Side-chain swaps in a minibinder against a bacterial nucleotidyl transferase domain

The binder covered a patch on a bacterial polymerase nucleotidyl transferase domain-containing protein, where a loop ran into a helix beside several strands. Hydrophobic side chains lay across this surface, with charged residues around them. All structures and binding effects described here were predicted by computer, and none was measured in a laboratory.

Target sequence: MKRDEVLAIVAKHQGELQAMGVKSLALFGSVARDEAKPDSDVDFLVEFDDRPIGLFDVSRVRLYLEDVLGCSVDMGSPDSLKPYLRDRVLKEAICAF

Starting binder, 76 residues: SPEARRAFLAAIMEEIFRRIVPNLTEEESRDYQALLRIFKEGRADEATERRFDEIMARGFGSPEAHRRAIYPLLNQ

Backbone model:
Amino acid sequence: MKRDEVLAIVAKHQGELQAMGVKSLALFGSVARDEAKPDSDVDFLVEFDDRPIGLFDVSRVRLYLEDVLGCSVDMGSPDSLKPYLRDRVLKEAICAF
Amino acid sequence: SPEARRAFLAAIMEEIFRRIVPNLTEEESRDYQALLRIFKEGRADEATERRFDEIMARGFGSPEAHRRAIYPLLNQ
Repeated sequence: MKRDEVLAIVAKHQGELQAMGVKSLALFGSVARDEAKPDSDVDFLVEFDDRPIGLFDVSRVRLYLEDVLGCSVDMGSPDSLKPYLRDRVLKEAICAF
Repeated sequence: SPEARRAFLAAIMEEIFRRIVPNLTEEESRDYQALLRIFKEGRADEATERRFDEIMARGFGSPEAHRRAIYPLLNQ
């Protein structure tokens, strides 16, 4: 899936994502670099609202993104990245919203 | 499928329990196990999910710590 297609779909669905507790969403990884293969996951950095968002909410967001994008989705946060990857990921990350 | 998704989440909840049980009270541990049974039977509602997330967040120390722990589990 191409980078600009992912960004457009996510922007179209921003309202629903925010209603599920997503404060911000950024694209990174092979899709952000336009190097994705047909079986590549779409990688997102996610920030949630300041409330007790947990497993079930995160799982719903992942499933929602997989449904609207039609491909597998990985989610993380900057502090869940290994330190040696964090700098590279943050440099390439593209804000969807 | 809904059944495959439920089994996947149940496996994650079992792994989470193993990680956090040393930090839980006896009541929280009993609640978690009872709620897990309800979830596996397909009878979990919003209140069940909320109680799970409360116990998990306390067991990990914060909602943020809970989320950090689950990203690798969900990304398989």

The starting design, a four-helix fold, was the first running best. Each step made one or more swaps in the running best and was compared with it.

Step 1. Glu49Asp, Phe52Asn and Arg67Glu together left predicted affinity about level. On binder helix 3, Asp49 and Asn52 still touched target Phe56, but the shorter acid lost the salt bridge to target Arg60. On helix 4, Glu67 kept only a contact with target Ile53, giving up arginine's hydrogen bond to that backbone and its packing against target Phe48 and Val58. New contacts from binder helix 1 may have compensated. The swaps were not kept.

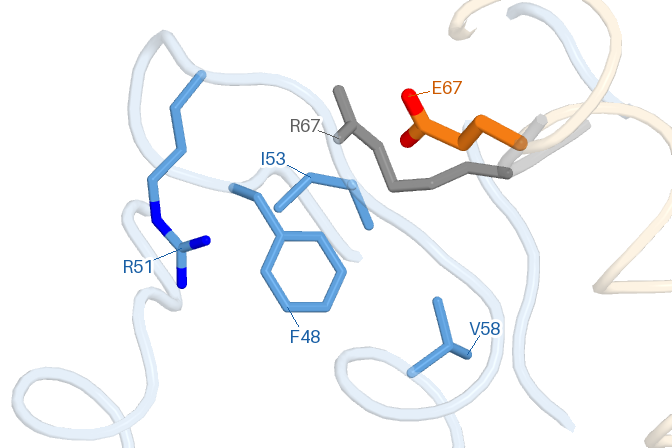
Arg67Glu near target Phe48, Arg51, Ile53 and Val58, with the old side chain gray, the new one orange and target residues blue. Throughout, dashed lines are the polar contacts of just the one model drawn; only those that persist from model to model count as bonds in the text.

Step 2. The Asp53Gly variant was predicted to bind more weakly than the running best. Asp53, on binder helix 3, had rested against target Gly54 and hydrogen-bonded to the backbone of target Leu55, while glycine made no lasting contact. A carboxylate suits the exposed amides at the start of a helix, which probably outweighed repulsion from nearby target Asp57. Glycine may also have loosened the binder's own helix.

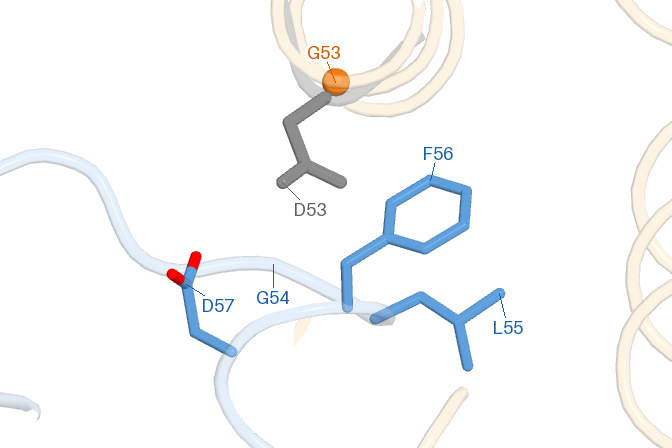
Asp53Gly beside target Gly54, Leu55, Phe56 and Asp57.

Step 3. Per the model, Phe8Glu with Asn75Val probably impaired recognition of the target severely. On binder helix 1, Glu8 formed a salt bridge with target Arg62, which phenylalanine had only grazed. At the end of helix 4, Asn75 had lain against target Asp74 and hydrogen-bonded to the backbone of target Met75. Valine, with no polar group to offer that strand, merely brushed it. The lost bond was a plausible cause, though the swaps were not separated.

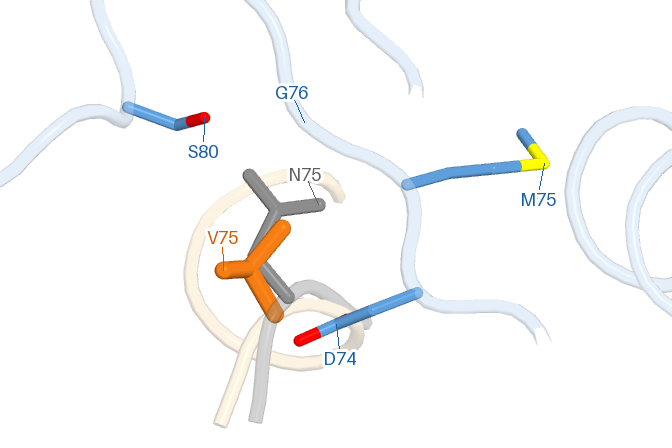
Asn75Val near target Asp74, Met75, Gly76 and Ser80, with the old binder overlaid on the new pose.

Step 4. Benchmarked against the running best, Asn75Ser ranked lower for predicted binding. Serine hardly reached target Asp74 and made no bond to target Met75. With the valine result, this suggested that the position needed both polarity and enough length to meet the strand's backbone.

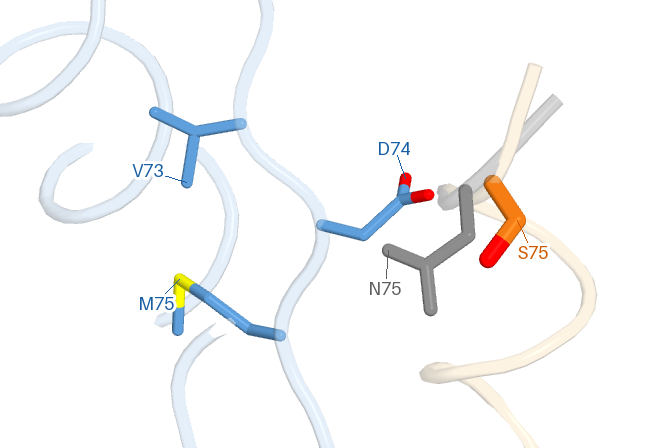
Asn75Ser beside target Val73, Asp74 and Met75.

Step 5. Glu49Arg brought a loss of predicted affinity. The binder's arginine still lay against target Phe56 but could not pair with target Arg60. The broken salt bridge may have contributed, but step 1 had lost it too at no net cost, so the contacts were an incomplete explanation.

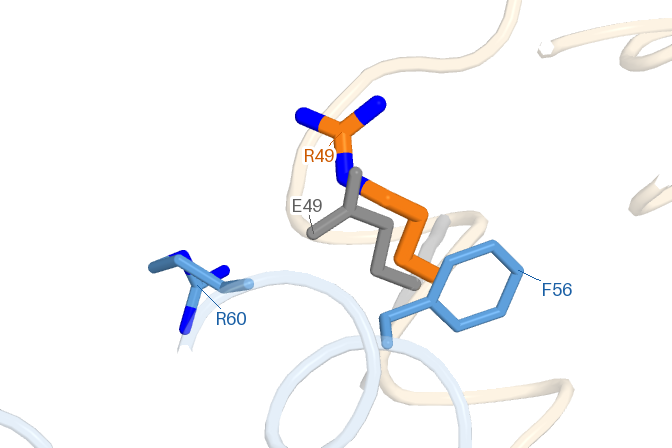
Glu49Arg near target Phe56 and Arg60.

Step 6. For the variant carrying Asp53Phe, Met56Leu and Arg67Trp, modelled binding was far weaker than that of the running best. Binder Phe53 and Trp67 both settled against the target loop at Ile53 and Gly54, but the backbone hydrogen bonds to target Leu55 and Ile53 disappeared. Binder Leu56, on helix 3, also lost methionine's contact with target Leu55. Aromatic bulk apparently could not make up for these losses, whose separate costs were unknown.

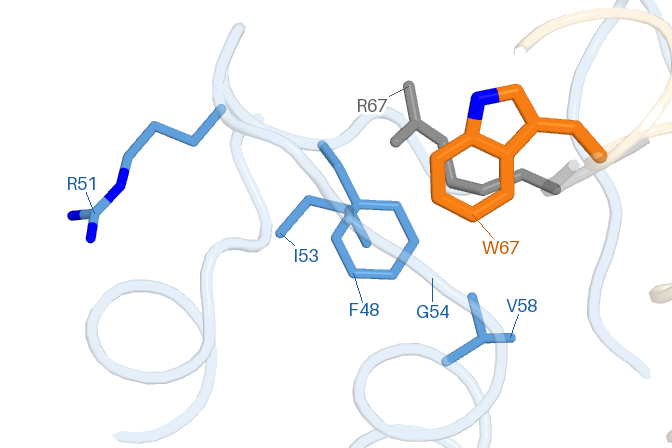
Arg67Trp among target Phe48, Arg51, Ile53, Gly54 and Val58.

Step 7. Phe52Leu probably enhanced recognition of the target, according to the model. Leucine touched target Phe56 as phenylalanine had, while binder Leu9 and Asp53 now reached that ring too, and Leu9 also met target Ser59. The smaller side chain may have let its neighbors close around the ring. This variant became the running best.

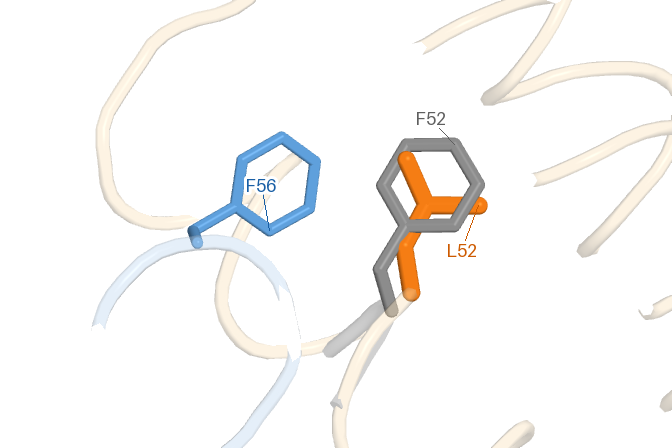
Phe52Leu against target Phe56.

Step 8. The combination of Phe8His, Met56Gln and His66Asn ranked below the running best in predicted binding. Binder position 8 stayed at the fringe of target Arg62. Gln56 only skimmed target Leu55, and Asn66, on binder helix 4, gave up histidine's packing against target Gly54 and Leu55. Thinner cover over that hydrophobic leucine was a likely cause, though no swap was isolated.

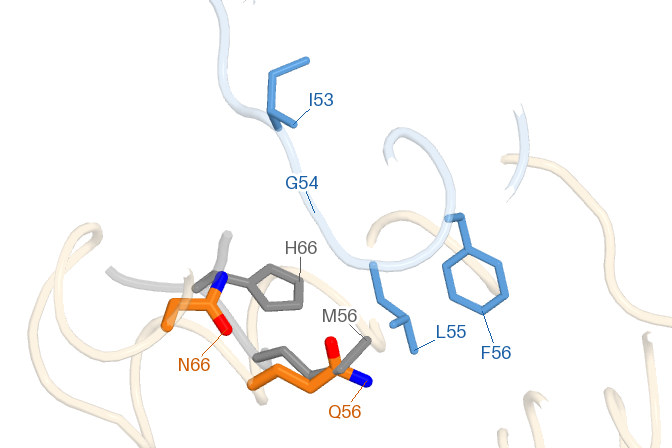
His66Asn and Met56Gln around target Ile53, Gly54, Leu55 and Phe56.

Step 9. Leu52Phe with Leu74Tyr produced a large loss of predicted affinity. The first swap reversed step 7, and binder Leu9 and Asp53 duly lost touch with target Phe56. On binder helix 4, Tyr74 kept leucine's contacts with target Leu55 and Val58, added packing against target Ser59 and Arg62, and hydrogen-bonded to Ser59, but a backbone bond to Arg62 was lost. The reversal probably explained part of the drop, and the larger ring's extra contacts did not rescue it.

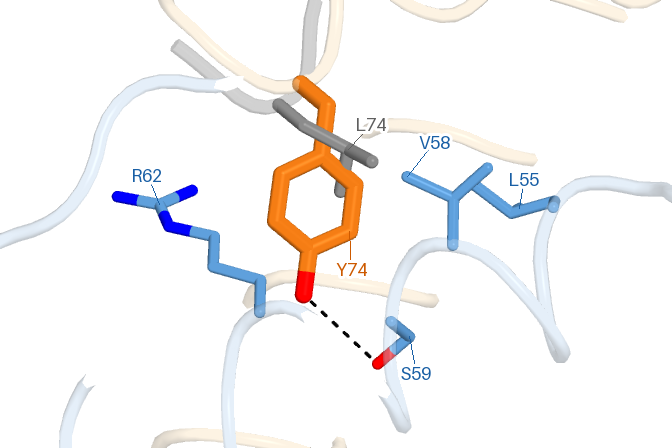
Leu74Tyr beside target Leu55, Val58, Ser59 and Arg62.

Step 10. With Met56Gln, Pro63Glu and His66Asp, computed binding was much weaker than that of the running best. Binder Gln56 traded packing on target Leu55 for a hydrogen bond to its backbone. On helix 4, Glu63 and Asp66 made no stable contact, where proline had touched target Pro52 and histidine had covered target Gly54 and Leu55. As in step 8, polar replacements seemed ill suited to this largely nonpolar stretch.

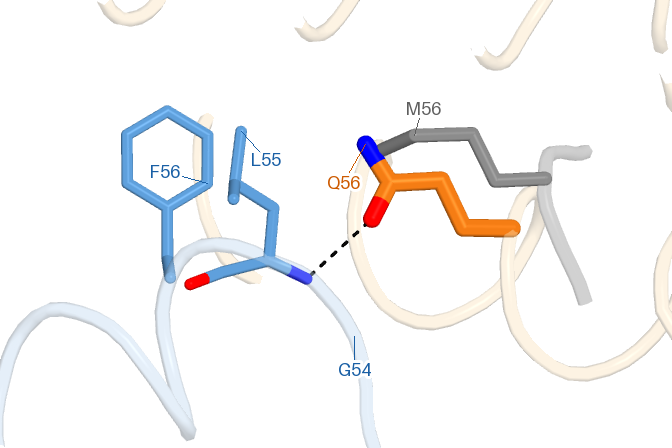
Met56Gln near target Gly54, Leu55 and Phe56.

Step 11. Per the model, Arg5His probably left recognition of the target intact. On binder helix 1, histidine made the same hydrogen bond to target Ser59 and the same contact with target Leu63, so arginine's length and charge appeared dispensable. The running best was unchanged.

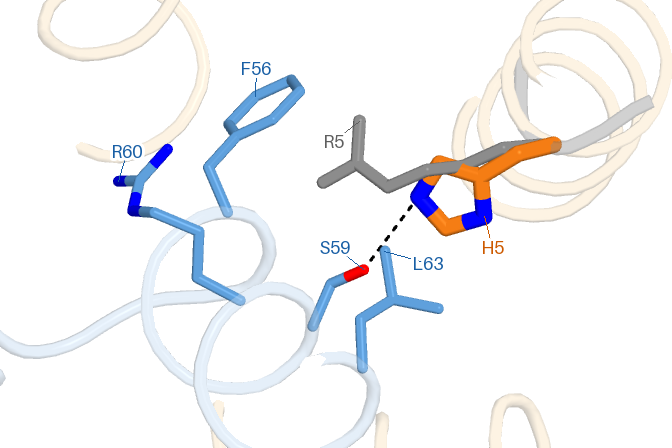
Arg5His near target Phe56, Ser59, Arg60 and Leu63.

Step 12. Set against the running best, the variant with Met13Lys, Glu64Ile and Ile70Thr ranked far lower for predicted binding. The model could not place it reliably, so its new contacts were unknown. Previously, Met13 on binder helix 1 had covered target Leu55 and Phe56, Ile70 on helix 4 had covered target Leu55 and Val58, and Glu64 had sat near target Asp50. Putting a charge and a hydroxyl into the hydrophobic center was the likeliest problem.

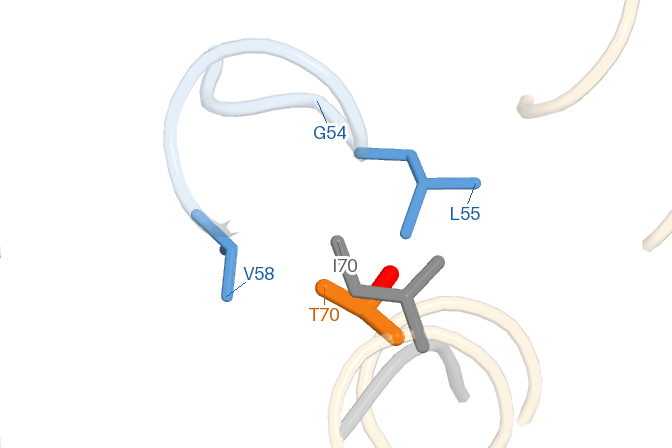
Ile70Thr with target Gly54, Leu55 and Val58.

Step 13. Phe39Tyr gave about the same predicted affinity. Either ring, projecting from binder helix 2, lay against target Phe56, and the added hydroxyl found no target partner. Binder Arg5 lost its bond to target Ser59 without evident cost. The swap was not adopted at this step.

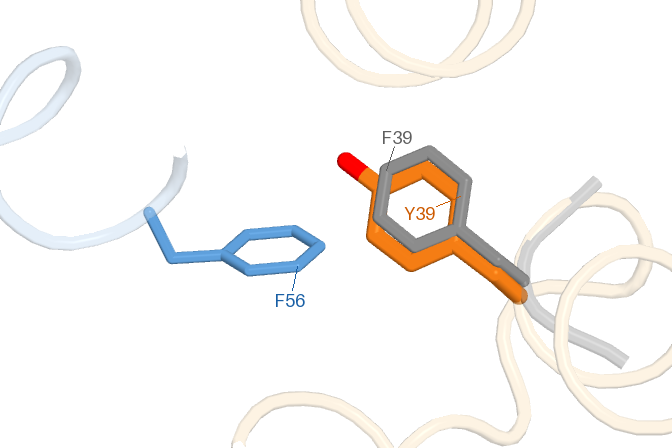
Phe39Tyr against target Phe56.

Step 14. The variant with Glu49Gly and Tyr71Asn was expected to bind far more weakly than the running best. Binder Gly49 lost the bridge to target Arg60 and most contact with target Phe56. Tyr71, on binder helix 4, had spanned target Val46, Val58, Met75 and Gly76, a surface that the small, polar asparagine scarcely touched. Uncovering it probably mattered, although glycine may have shared the blame.

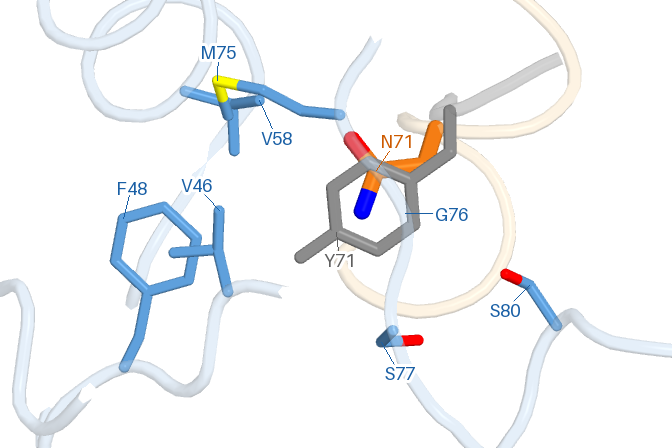
Tyr71Asn among target Val46, Phe48, Val58, Met75, Gly76 and Ser80.

Step 15. The model indicated that Phe39Tyr with Pro63Tyr probably enhanced recognition of the target. Binder Tyr39 stayed against target Phe56, while Tyr63 extended proline's contact with target Pro52 to include Ile53. Binder His66 also gained a hydrogen bond to the backbone of target Leu55. Since Phe39Tyr alone had been neutral, the gain most likely came from Tyr63, whose broad ring suited the nonpolar loop residues. Both swaps entered the running best.

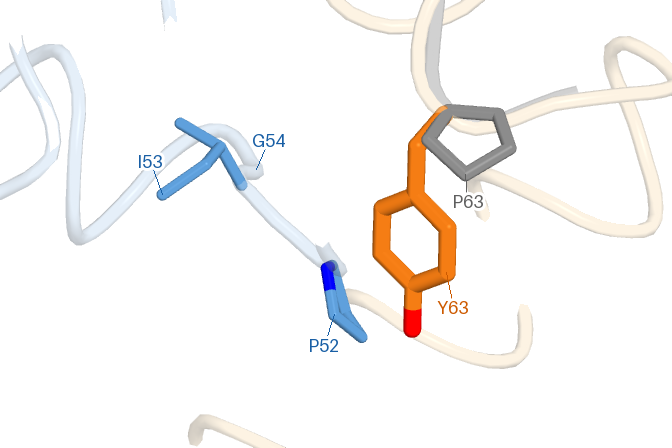
Pro63Tyr beside target Pro52, Ile53 and Gly54.

Step 16. Benchmarked against the running best, the variant with Arg5His, Ile16Leu and Glu64Arg ranked higher for predicted binding. Binder His5 kept the contact with target Leu63 and restored the bond to target Ser59. Position 16, on helix 1, had no consistent target contact before or after. Glu64 had faced the like charge of target Asp79, whereas Arg64 formed salt bridges with both Asp79 and target Glu47. That reversal was the most plausible source of the gain, but it was not tested alone. All three swaps were carried forward.

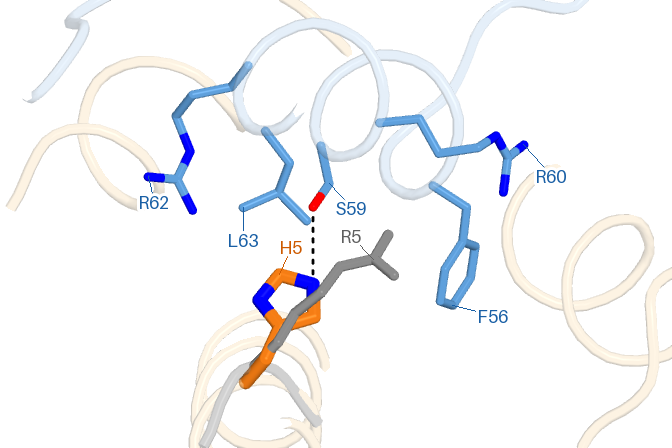
Arg5His near target Phe56, Ser59, Arg60, Arg62 and Leu63.

Step 17. Tyr39His with Glu49Lys left predicted affinity roughly unchanged. Both new side chains still touched target Phe56. Binder Lys49 placed a like charge near target Arg60, but binder Glu46 took over the salt bridge, which may explain why this fared better than the arginine in step 5. The swaps were not kept.

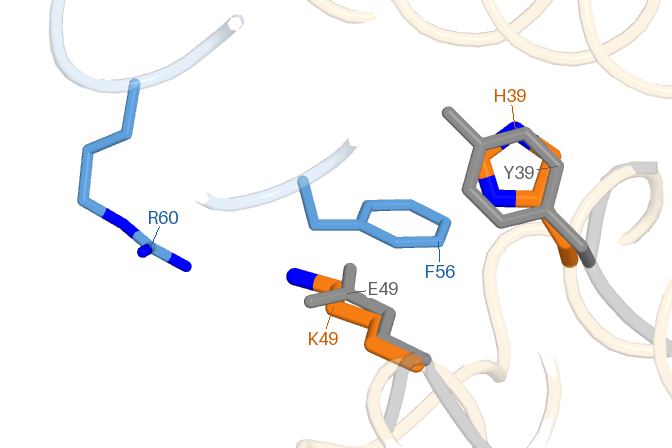
Glu49Lys and Tyr39His near target Phe56 and Arg60.

The best design overall came from step 16. It carried Arg5His, Ile16Leu, Phe39Tyr, Phe52Leu, Pro63Tyr and Glu64Arg, had a confidently modelled interface, and was predicted to bind far better than the start.

Final binder: SPEAHRAFLAAIMEELFRRIVPNLTEEESRDYQALLRIYKEGRADEATERRLDEIMARGFGSYRAHRRAIYPLLNQ

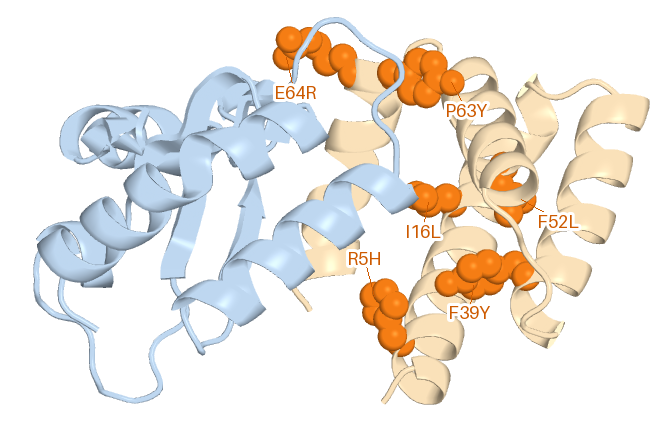
The final complex, with the target pale blue, the binder pale orange and side chains that differ from the start shown as orange spheres.

The predictions favored close hydrophobic cover over target Leu55, Phe56 and Val58, supplied by binder Leu9, Ile12, Met13, Met56, Ile70 and Leu74, with leucine preferred to phenylalanine at binder position 52. They favored aromatic rings at binder position 63, against target Pro52 and Ile53, and at 71, toward target Val46 and Met75. Around this center they favored polar groups that reached the target's backbone, namely binder Asp53 and Asn75, and probably His66. A positive charge at binder position 64 appeared to suit target Glu47 and Asp79, while binder positions 5 and 39 tolerated the alternatives tried.

On these predictions, the changes to avoid were removing or shortening the side chains that bonded to the backbone from binder positions 53 and 75, and placing arginine at 49. Small or polar replacements at 13, 56, 66, 70 and 71, and tyrosine at 74, also looked unfavorable, though they were tested only in combinations.